Researcher: The surface this minibinder covers on its target, a matrixin family metalloprotease from Nitrososphaera sp., spans a hydrophobic N-terminal helix, several strands and nearby loops.

Target: MPYPWLLFFMALLGMLPFASSSAPAQVETVEFLDGVEEGASAQDSVYTIGTNGYWEAGPVLFVYVSAEQGVDQAAVASAVDLVNSSGNTTVSEWNHLLTSFEGSVPTLSVTQDASQANIHVMLTDFEHPEGKLGKTRLYTVKGVGQVVSAQVEIYSASRMHSQGSLEYALAHELGHALGLSHSTDPGSIMHSVLRLEDGVVQNHVGSCEQEGLSALYVDSVVGSVKC

Starting binder: MARRKLESLEDFDELLRERYAGDPEKYRKAREAIAALRRGMREGARKGILSPEDLADLMYFTGLDAFVEETGLTDEEFKRLLAIVAREVAAE

Co-folded model of the target and the binder:
């Protein structure tokens, strides 16, 4: 077969579960980062975070980063560095949290080989008309909750890089790729919007992310989780 | 060069003929890559797991770097080609 990209495509399709005679084998879930909001939010005493599915793969989830033509190469390099878990960034907090659980819980790592990737990230300069900053598409095995594919699209990538917000959008979408949905905690990185105070993003990986990942990777629970 | 509408596989063949007018080998390789894309999407659709539209999205994410490099298409051209092939497969 002279086309490696076709071989990879057909191999990836072979990894997706086939539908049974009575029910579909997988479910598509789509999550967005809905935009940016200014100012402080009211505190609440009870928050939740959603969960959509979990990876059953080995100890590493490989992330491949690609970009559409015209995206600032500095933004691409930054995204790769952020996923490599180097430094002390919002993205690196995922691996800090994942390694804090007992047992074999997967961590994120960059691959230069798209055919090895579990999670595909594409940076784009598309300006979404509703102000959305990113989108994650998950395919999970119906009835089990196992994730078999994750595709992340980052909108406005060059602009967000120049403004210092790419780190947070990438962290949010990778949280979706790990199987988390949105949190009602306005300080959570999984909140539906990025919250700015005096031009500084306030969202972080915190207790909601810890509770959500624990539910997914310790208890294999899909649904809503108190945090 | 005047901007043509890319609405059919025939429009893409005209584009490739113009772009590779001086390089018949590149023209041939690009045509063969598009034929392979069509066959792969058709086979993927026969599995019944994903719609042709979803297959197009998956091919875009997984194949962008390799297909663009091999054919010389831009990513917008590749995305448009995938939409056309997905529509073709959906109609079969």
């Amino acid at each position: 077969m002279p086309y490696p990209w076709l071989l990879f495509f057909m191999a990836l399709l072979g990894m997706l579960p086939f539908a049974s005679s009575s029910a579909p084998a997988q479910v598509e879930t789509v999550e967005f980062l809905d935009g940016v909001e200014e100012g402080a939010s009211a505190q609440d005493s009870v928050y939740t975070i959603g969960t959509n599915g979990y990876w059953e793969a080995g100890p590493v989830l490989f992330v491949y980063v690609s970009a559409e033509q015209g995206v600032d190469q500095a933004a691409v390099a930054s995204a790769v560095d952020l996923v490599n878990s180097s430094g002390n960034t919002t993205v690196s907090e995922w691996n800090h949290l994942l390694t804090s659980f007992e047992g074999s819980v997967p961590t994120l790592s960059v691959t230069q080989d798209a055919s090895q990737a579990n999670i595909h990230v594409m940076l784009t300069d598309f300006e979404h008309p509703e102000g959305k900053l990113g989108k994650t598409r998950l395919y999970t095995v119906k009835g089990v909750g196992q994730v078999v594919s994750a595709q992340v699209e980052i909108y406005s990538a060059s602009r967000m890089h120049s403004q210092g917000s790419l780190e947070y959008a990438l962290a949010h979408e990778l949280g979706h790729a790990l199987g988390l949905s949105h949190s009602t905690d306005p300080g959570s990185i999984m909140h539906s919007v990025l919250r700015l105070e005096d031009g500084v993003v306030q969202n972080h990986v915190g207790s909601c992310e810890q509770e959500g990942l624990s539910a997914l990777y310790v208890d294999s629970v899909v649904g809503s989780v108190k945090c | 060069m005047a901007r043509r509408k890319l609405e059919s596989l025939e429009d893409f063949d005209e584009l490739l003929r113009e772009r590779y007018a001086g390089d018949p080998e590149k023209y041939r390789k690009a045509r063969e890559a598009i034929a392979a894309l069509r066959r792969g999407m058709r086979e993927g659709a026969r599995k019944g797991i994903l719609s042709p539209e979803d297959l197009a999205d998956l091919m875009y994410f997984t194949g962008l770097d390799a297909f663009v490099e091999e054919t010389g298409l831009t990513d917008e051209e590749f995305k448009r080609l995938l939409a056309i092939v997905a529509r073709e497969v959906a109609a079969e």

Modeller: Every structure and binding effect here is computed, not measured. Each candidate faces the incumbent, the best design so far. Residues are the binder's unless I call them the target's.

Researcher: What is the net effect of K29F+D75F on binding?

Modeller: A large predicted loss. K29 in helix 2 only grazes target Y3, while D75 in helix 4 hydrogen-bonds to the backbone of target Q69. Phenylalanine's side chain cannot do that, but with no reliable placement of this candidate, the cause is uncertain.

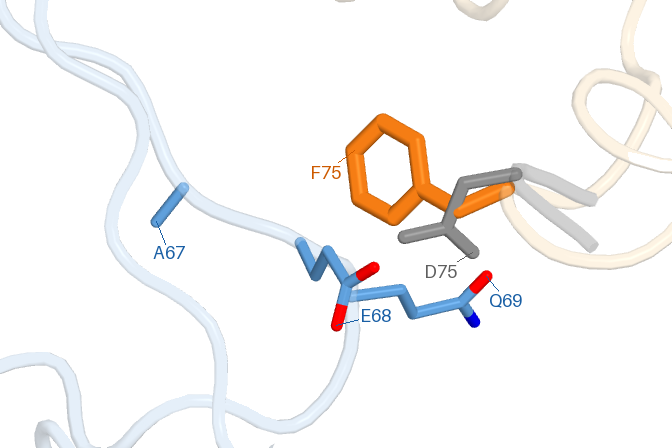
D75F beside target E68 and Q69, with the old side chain gray, the new one orange and target residues blue. These views use one predicted model apiece and draw its polar contacts as dashes; the discussion ignores those that don't recur across predictions.

Researcher: Does L64R make it bind better?

Modeller: Yes, predicted binding goes up, making this the incumbent. Arginine keeps leucine's contact from helix 3 to target M122 and adds a hydrogen bond to the backbone of target A67. Its greasy stem and polar tip seem to suit this spot.

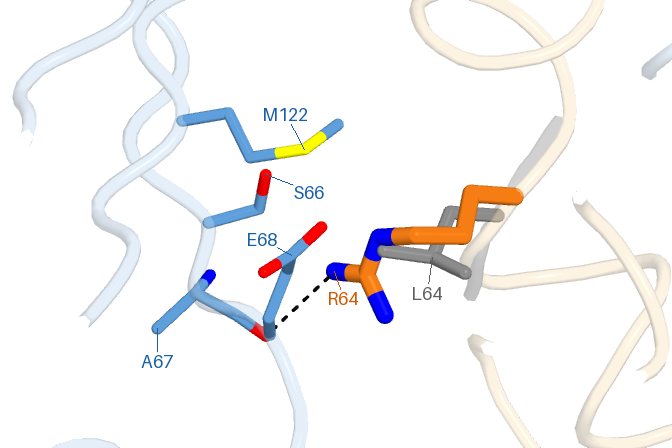
L64R with target A67 and M122.

Researcher: Will the target be bound less tightly after K47R+V68I?

Modeller: No, more tightly, by prediction, so both carry forward. Position 47 in helix 2 trades packing against target M15 for glancing contact with target M10, L13 and G14. I68 brushes target Q69, where valine has no steady partner, and D65 gains a hydrogen bond to target S66. These small changes don't clearly explain the gain.

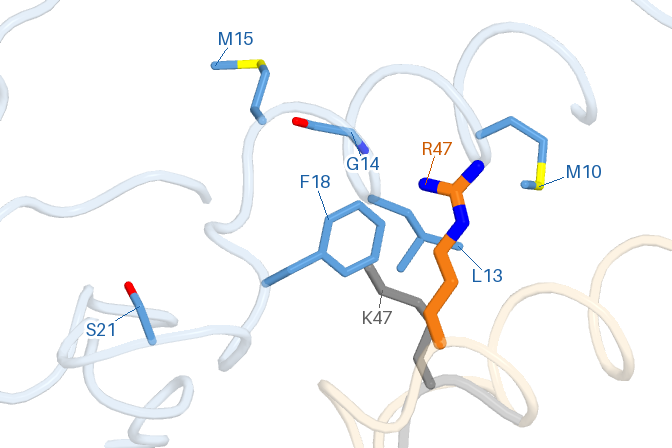
K47R near target M10, L13, G14 and M15.

Researcher: E43D+F67L: keep or toss?

Modeller: Either; modelled binding is about the same, so the incumbent stays. The smaller side chains retain their partners, target M10 for position 43 and target W5 for position 67, which may explain the tolerance.

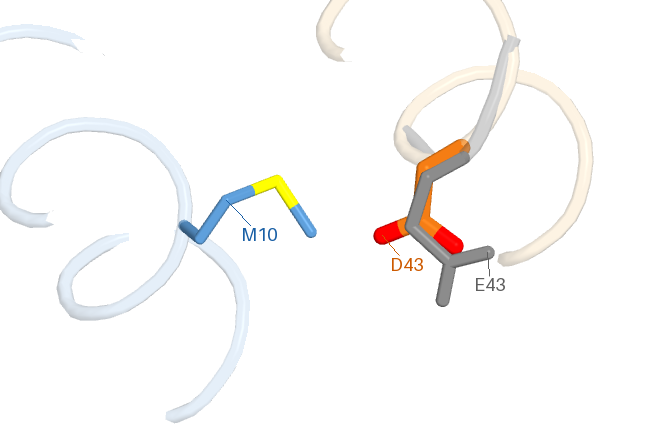
E43D beside target M10.

Researcher: Estimate whether M41F+G44A+I49V+T62V improves, impairs or maintains binding.

Modeller: It is predicted to improve it, and becomes the incumbent. A44 rests against target F9, whereas glycine only skims target L13. V62 keeps threonine's contacts with target F8 and H120 and also reaches F9. Positions 41 and 49 keep their partners. Better cover of the target's hydrophobic helix may help, but no single mutation can take credit.

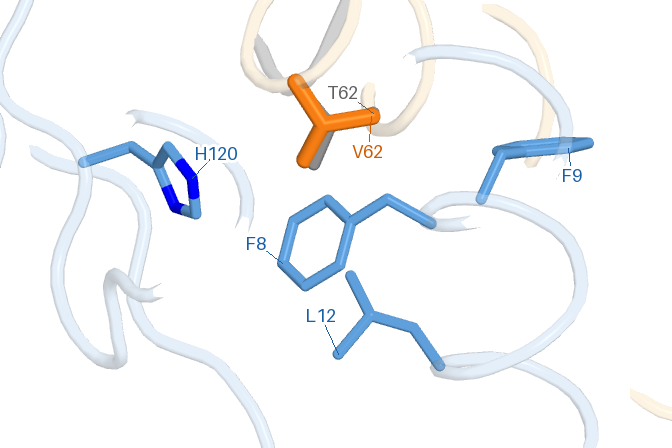
T62V among target F8, F9 and H120.

Researcher: Tell me what D54Q+E70L does to affinity.

Modeller: It raises predicted affinity, and both carry forward. D54 in helix 3 sits near target E28, acid against acid; neutral glutamine instead hydrogen-bonds to target Q26 and E28. L70 keeps glutamate's packing against target Y3 but loses its hydrogen bond to target W5. Relieved repulsion is a plausible cause, though neither mutation appears alone.

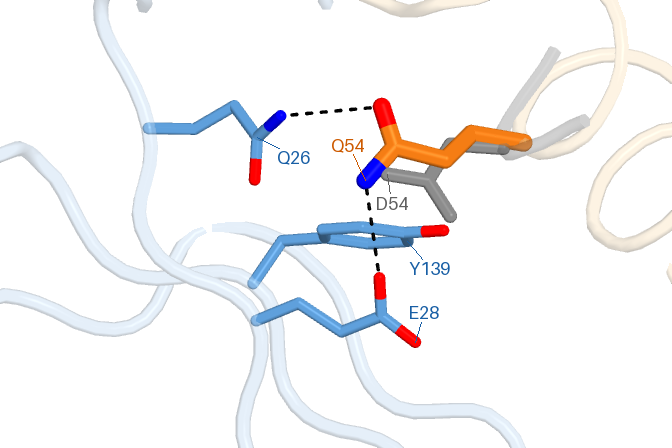
D54Q with target Q26, E28 and Y139.

Researcher: What is the net effect of L58S+F61W?

Modeller: A large loss in computed binding. L58 nestles against target F8, F9 and Q151, while small, polar serine holds no lasting contact. W61 keeps phenylalanine's partners and adds a hydrogen bond to target Q151, so losing leucine looks the likelier cause.

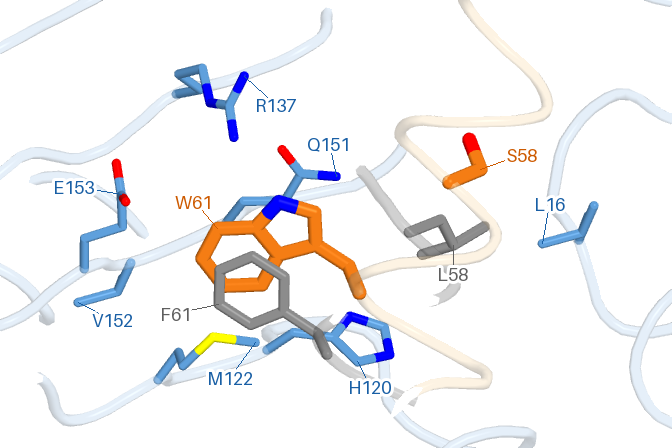
F61W and L58S with target L16, H120, M122 and Q151.

Researcher: Does A33F+Q54R+F67Y+K79N bind the target better?

Modeller: No, it is predicted to bind far worse. In the incumbent, A33 grazes target Y3 and W5, Q54 hydrogen-bonds to target Q26 and E28, F67 leans on target W5, and K79 forms a salt bridge with target E68. The candidate has no trustworthy bound arrangement, so I cannot apportion blame.

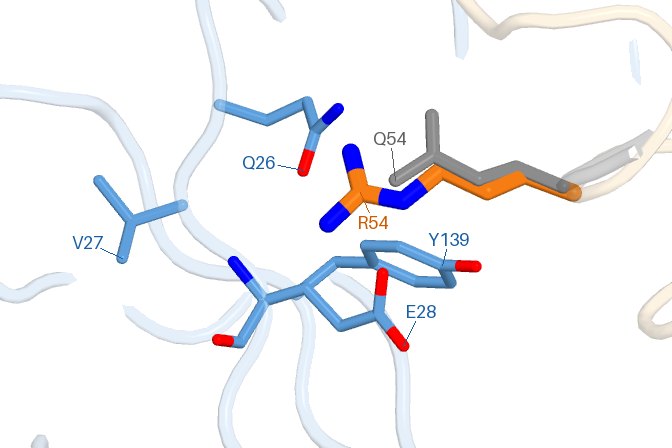
Q54R laid onto the incumbent's pose, near target Q26, E28 and Y139.

Researcher: Will the target be held less tightly after D75K?

Modeller: Yes, far less tightly in the prediction, with no dependable pose. Lysine might seem attractive beside target E68, but aspartate packs against that loop and hydrogen-bonds with target Q69. I infer that this short side chain's fit outweighs the charge repulsion.

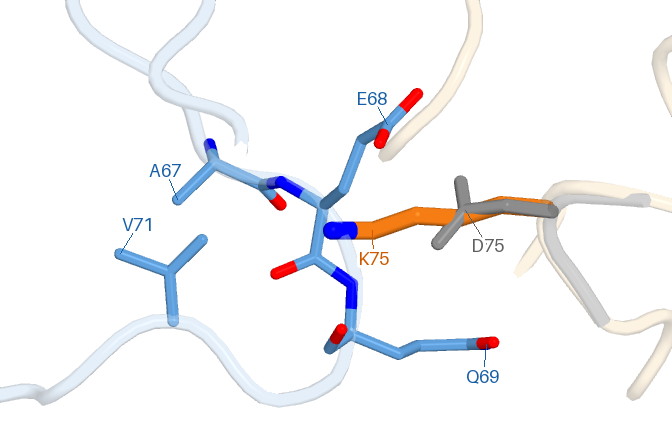
D75K laid onto the incumbent's pose, beside target E68 and Q69.

Researcher: Keep or toss F61L+I68L?

Modeller: Toss; predicted binding worsens sharply, and the binder's placement becomes uncertain. F61 lies across target H120, M122, Q151, V152 and E153, whereas I68 merely brushes target Q69. Leucine probably cannot cover those strands as a flat ring does, though the mutations aren't separated.

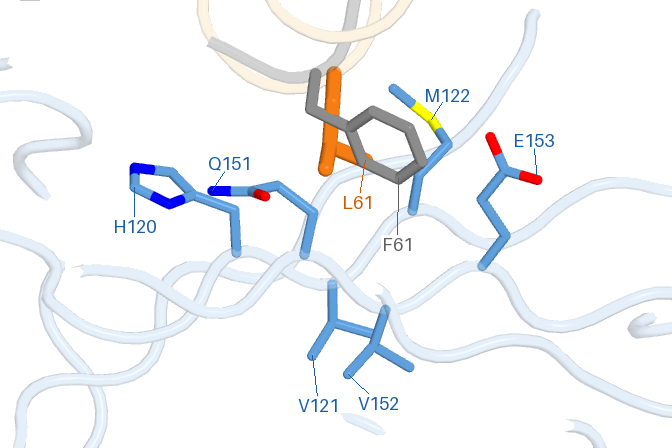
F61L with target H120, M122, Q151 and E153.

Researcher: What is your estimate for G63F+F67W?

Modeller: Expect greatly impaired binding. G63 scarcely meets target W5, while F63 presses on target F8; W67 keeps target W5 and adds F9. The binder shifts, and its loop residues V49 and L50 lose target L16 and Y139, respectively. The added bulk may wedge helix 3 out of place.

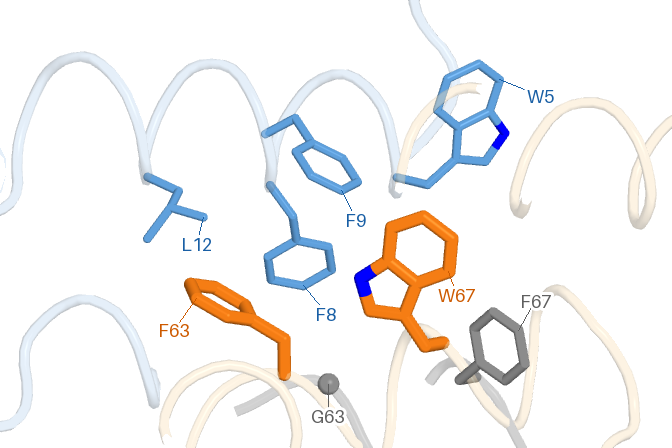
G63F and F67W among target W5, F8 and F9.

Researcher: Tell me what V62T does to affinity.

Modeller: It leaves computed affinity about unchanged, and V62 stays. Both similarly shaped residues contact target F8 and H120. This reversal suggests that the earlier gain involving T62V owes more to its accompanying mutations.

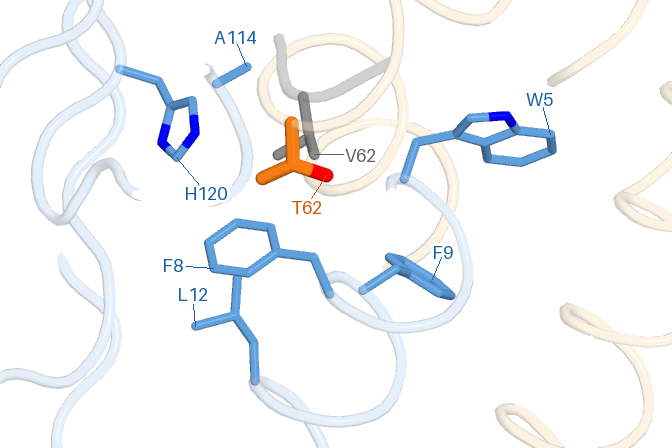
V62T beside target F8 and H120.

Researcher: What is the net effect of D57Y+G63W?

Modeller: A large predicted loss in binding. Tyrosine still touches target R137 but gives up aspartate's salt bridge to it. Tryptophan replaces glycine's faint contact with packing against target F8 and S115, while L73 loses its backbone hydrogen bond to target Q69. Lost charge pairing, crowding or both could be responsible.

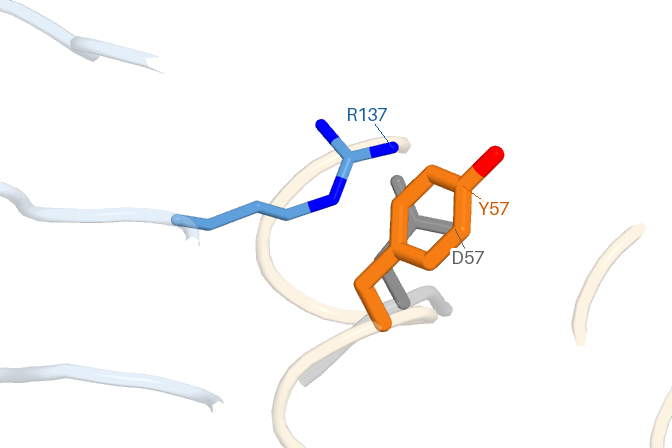
D57Y beside target R137.

Researcher: Does F67Y+K79E improve binding?

Modeller: No, modelled binding is far worse, with no credible complex to inspect. Tyrosine adds a hydroxyl to the ring that meets target W5, and glutamate replaces the salt-bridge partner of target E68 with a like charge. Either could hurt; the earlier candidate containing F67Y also removes K79.

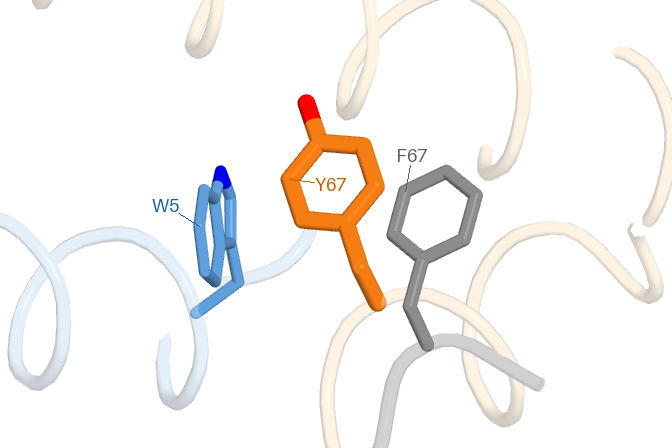
F67Y beside target W5.

Researcher: Will binding be looser after Y60F+F61S?

Modeller: Yes, much looser by prediction, and no convincing pose emerges. Y60F removes the hydroxyl available to hydrogen-bond with target E68, and F61S removes the ring covering the target's strands. Both losses plausibly matter.

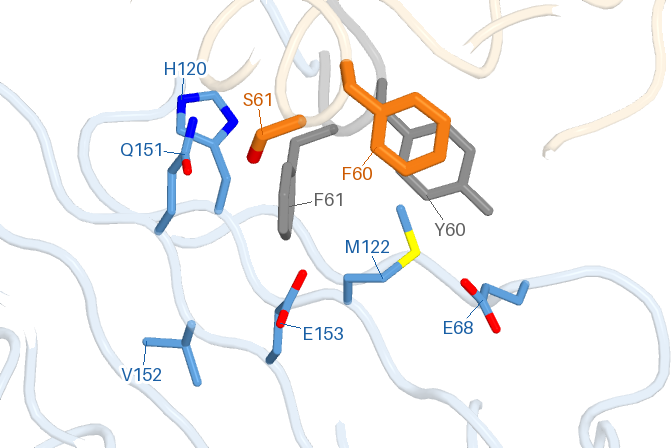
F61S and Y60F with target E68, H120, M122 and Q151.

Researcher: Which design is best overall?

Modeller: The incumbent, carrying M41F+G44A+K47R+I49V+D54Q+T62V+L64R+V68I+E70L, is predicted to bind far better than the starting design.

Final binder: MARRKLESLEDFDELLRERYAGDPEKYRKAREAIAALRRGFREAARRGVLSPEQLADLMYFVGRDAFIELTGLTDEEFKRLLAIVAREVAAE

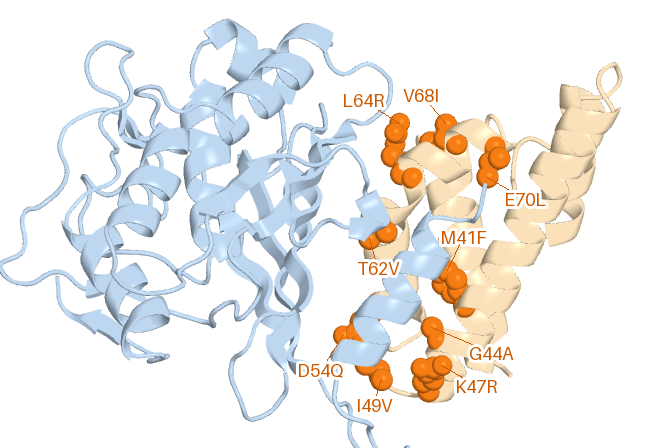
The final complex, with the target pale blue, the binder pale orange and side chains that differ from the start as orange spheres.

Researcher: What does this target want from a binder?

Modeller: The predictions favor an interface built on helix 3, with hydrophobic L55, L58 and M59 against the target's N-terminal helix and aromatic F61 across its strands. Position 62 accepts valine or threonine, and 67 appears to accept phenylalanine or leucine.

Around that core, they favor matched polar partners: neutral Q54 by target E28, acidic D57 by target R137, R64 reaching the backbone of target A67, Y60 and basic K79 by target E68, and short D75 against target Q69.

They disfavor lysine at 75. With less certainty, because those mutations come in combinations, they also argue against shrinking 58 or 61, putting large rings at 63, and breaking the salt bridges at 57 and 79.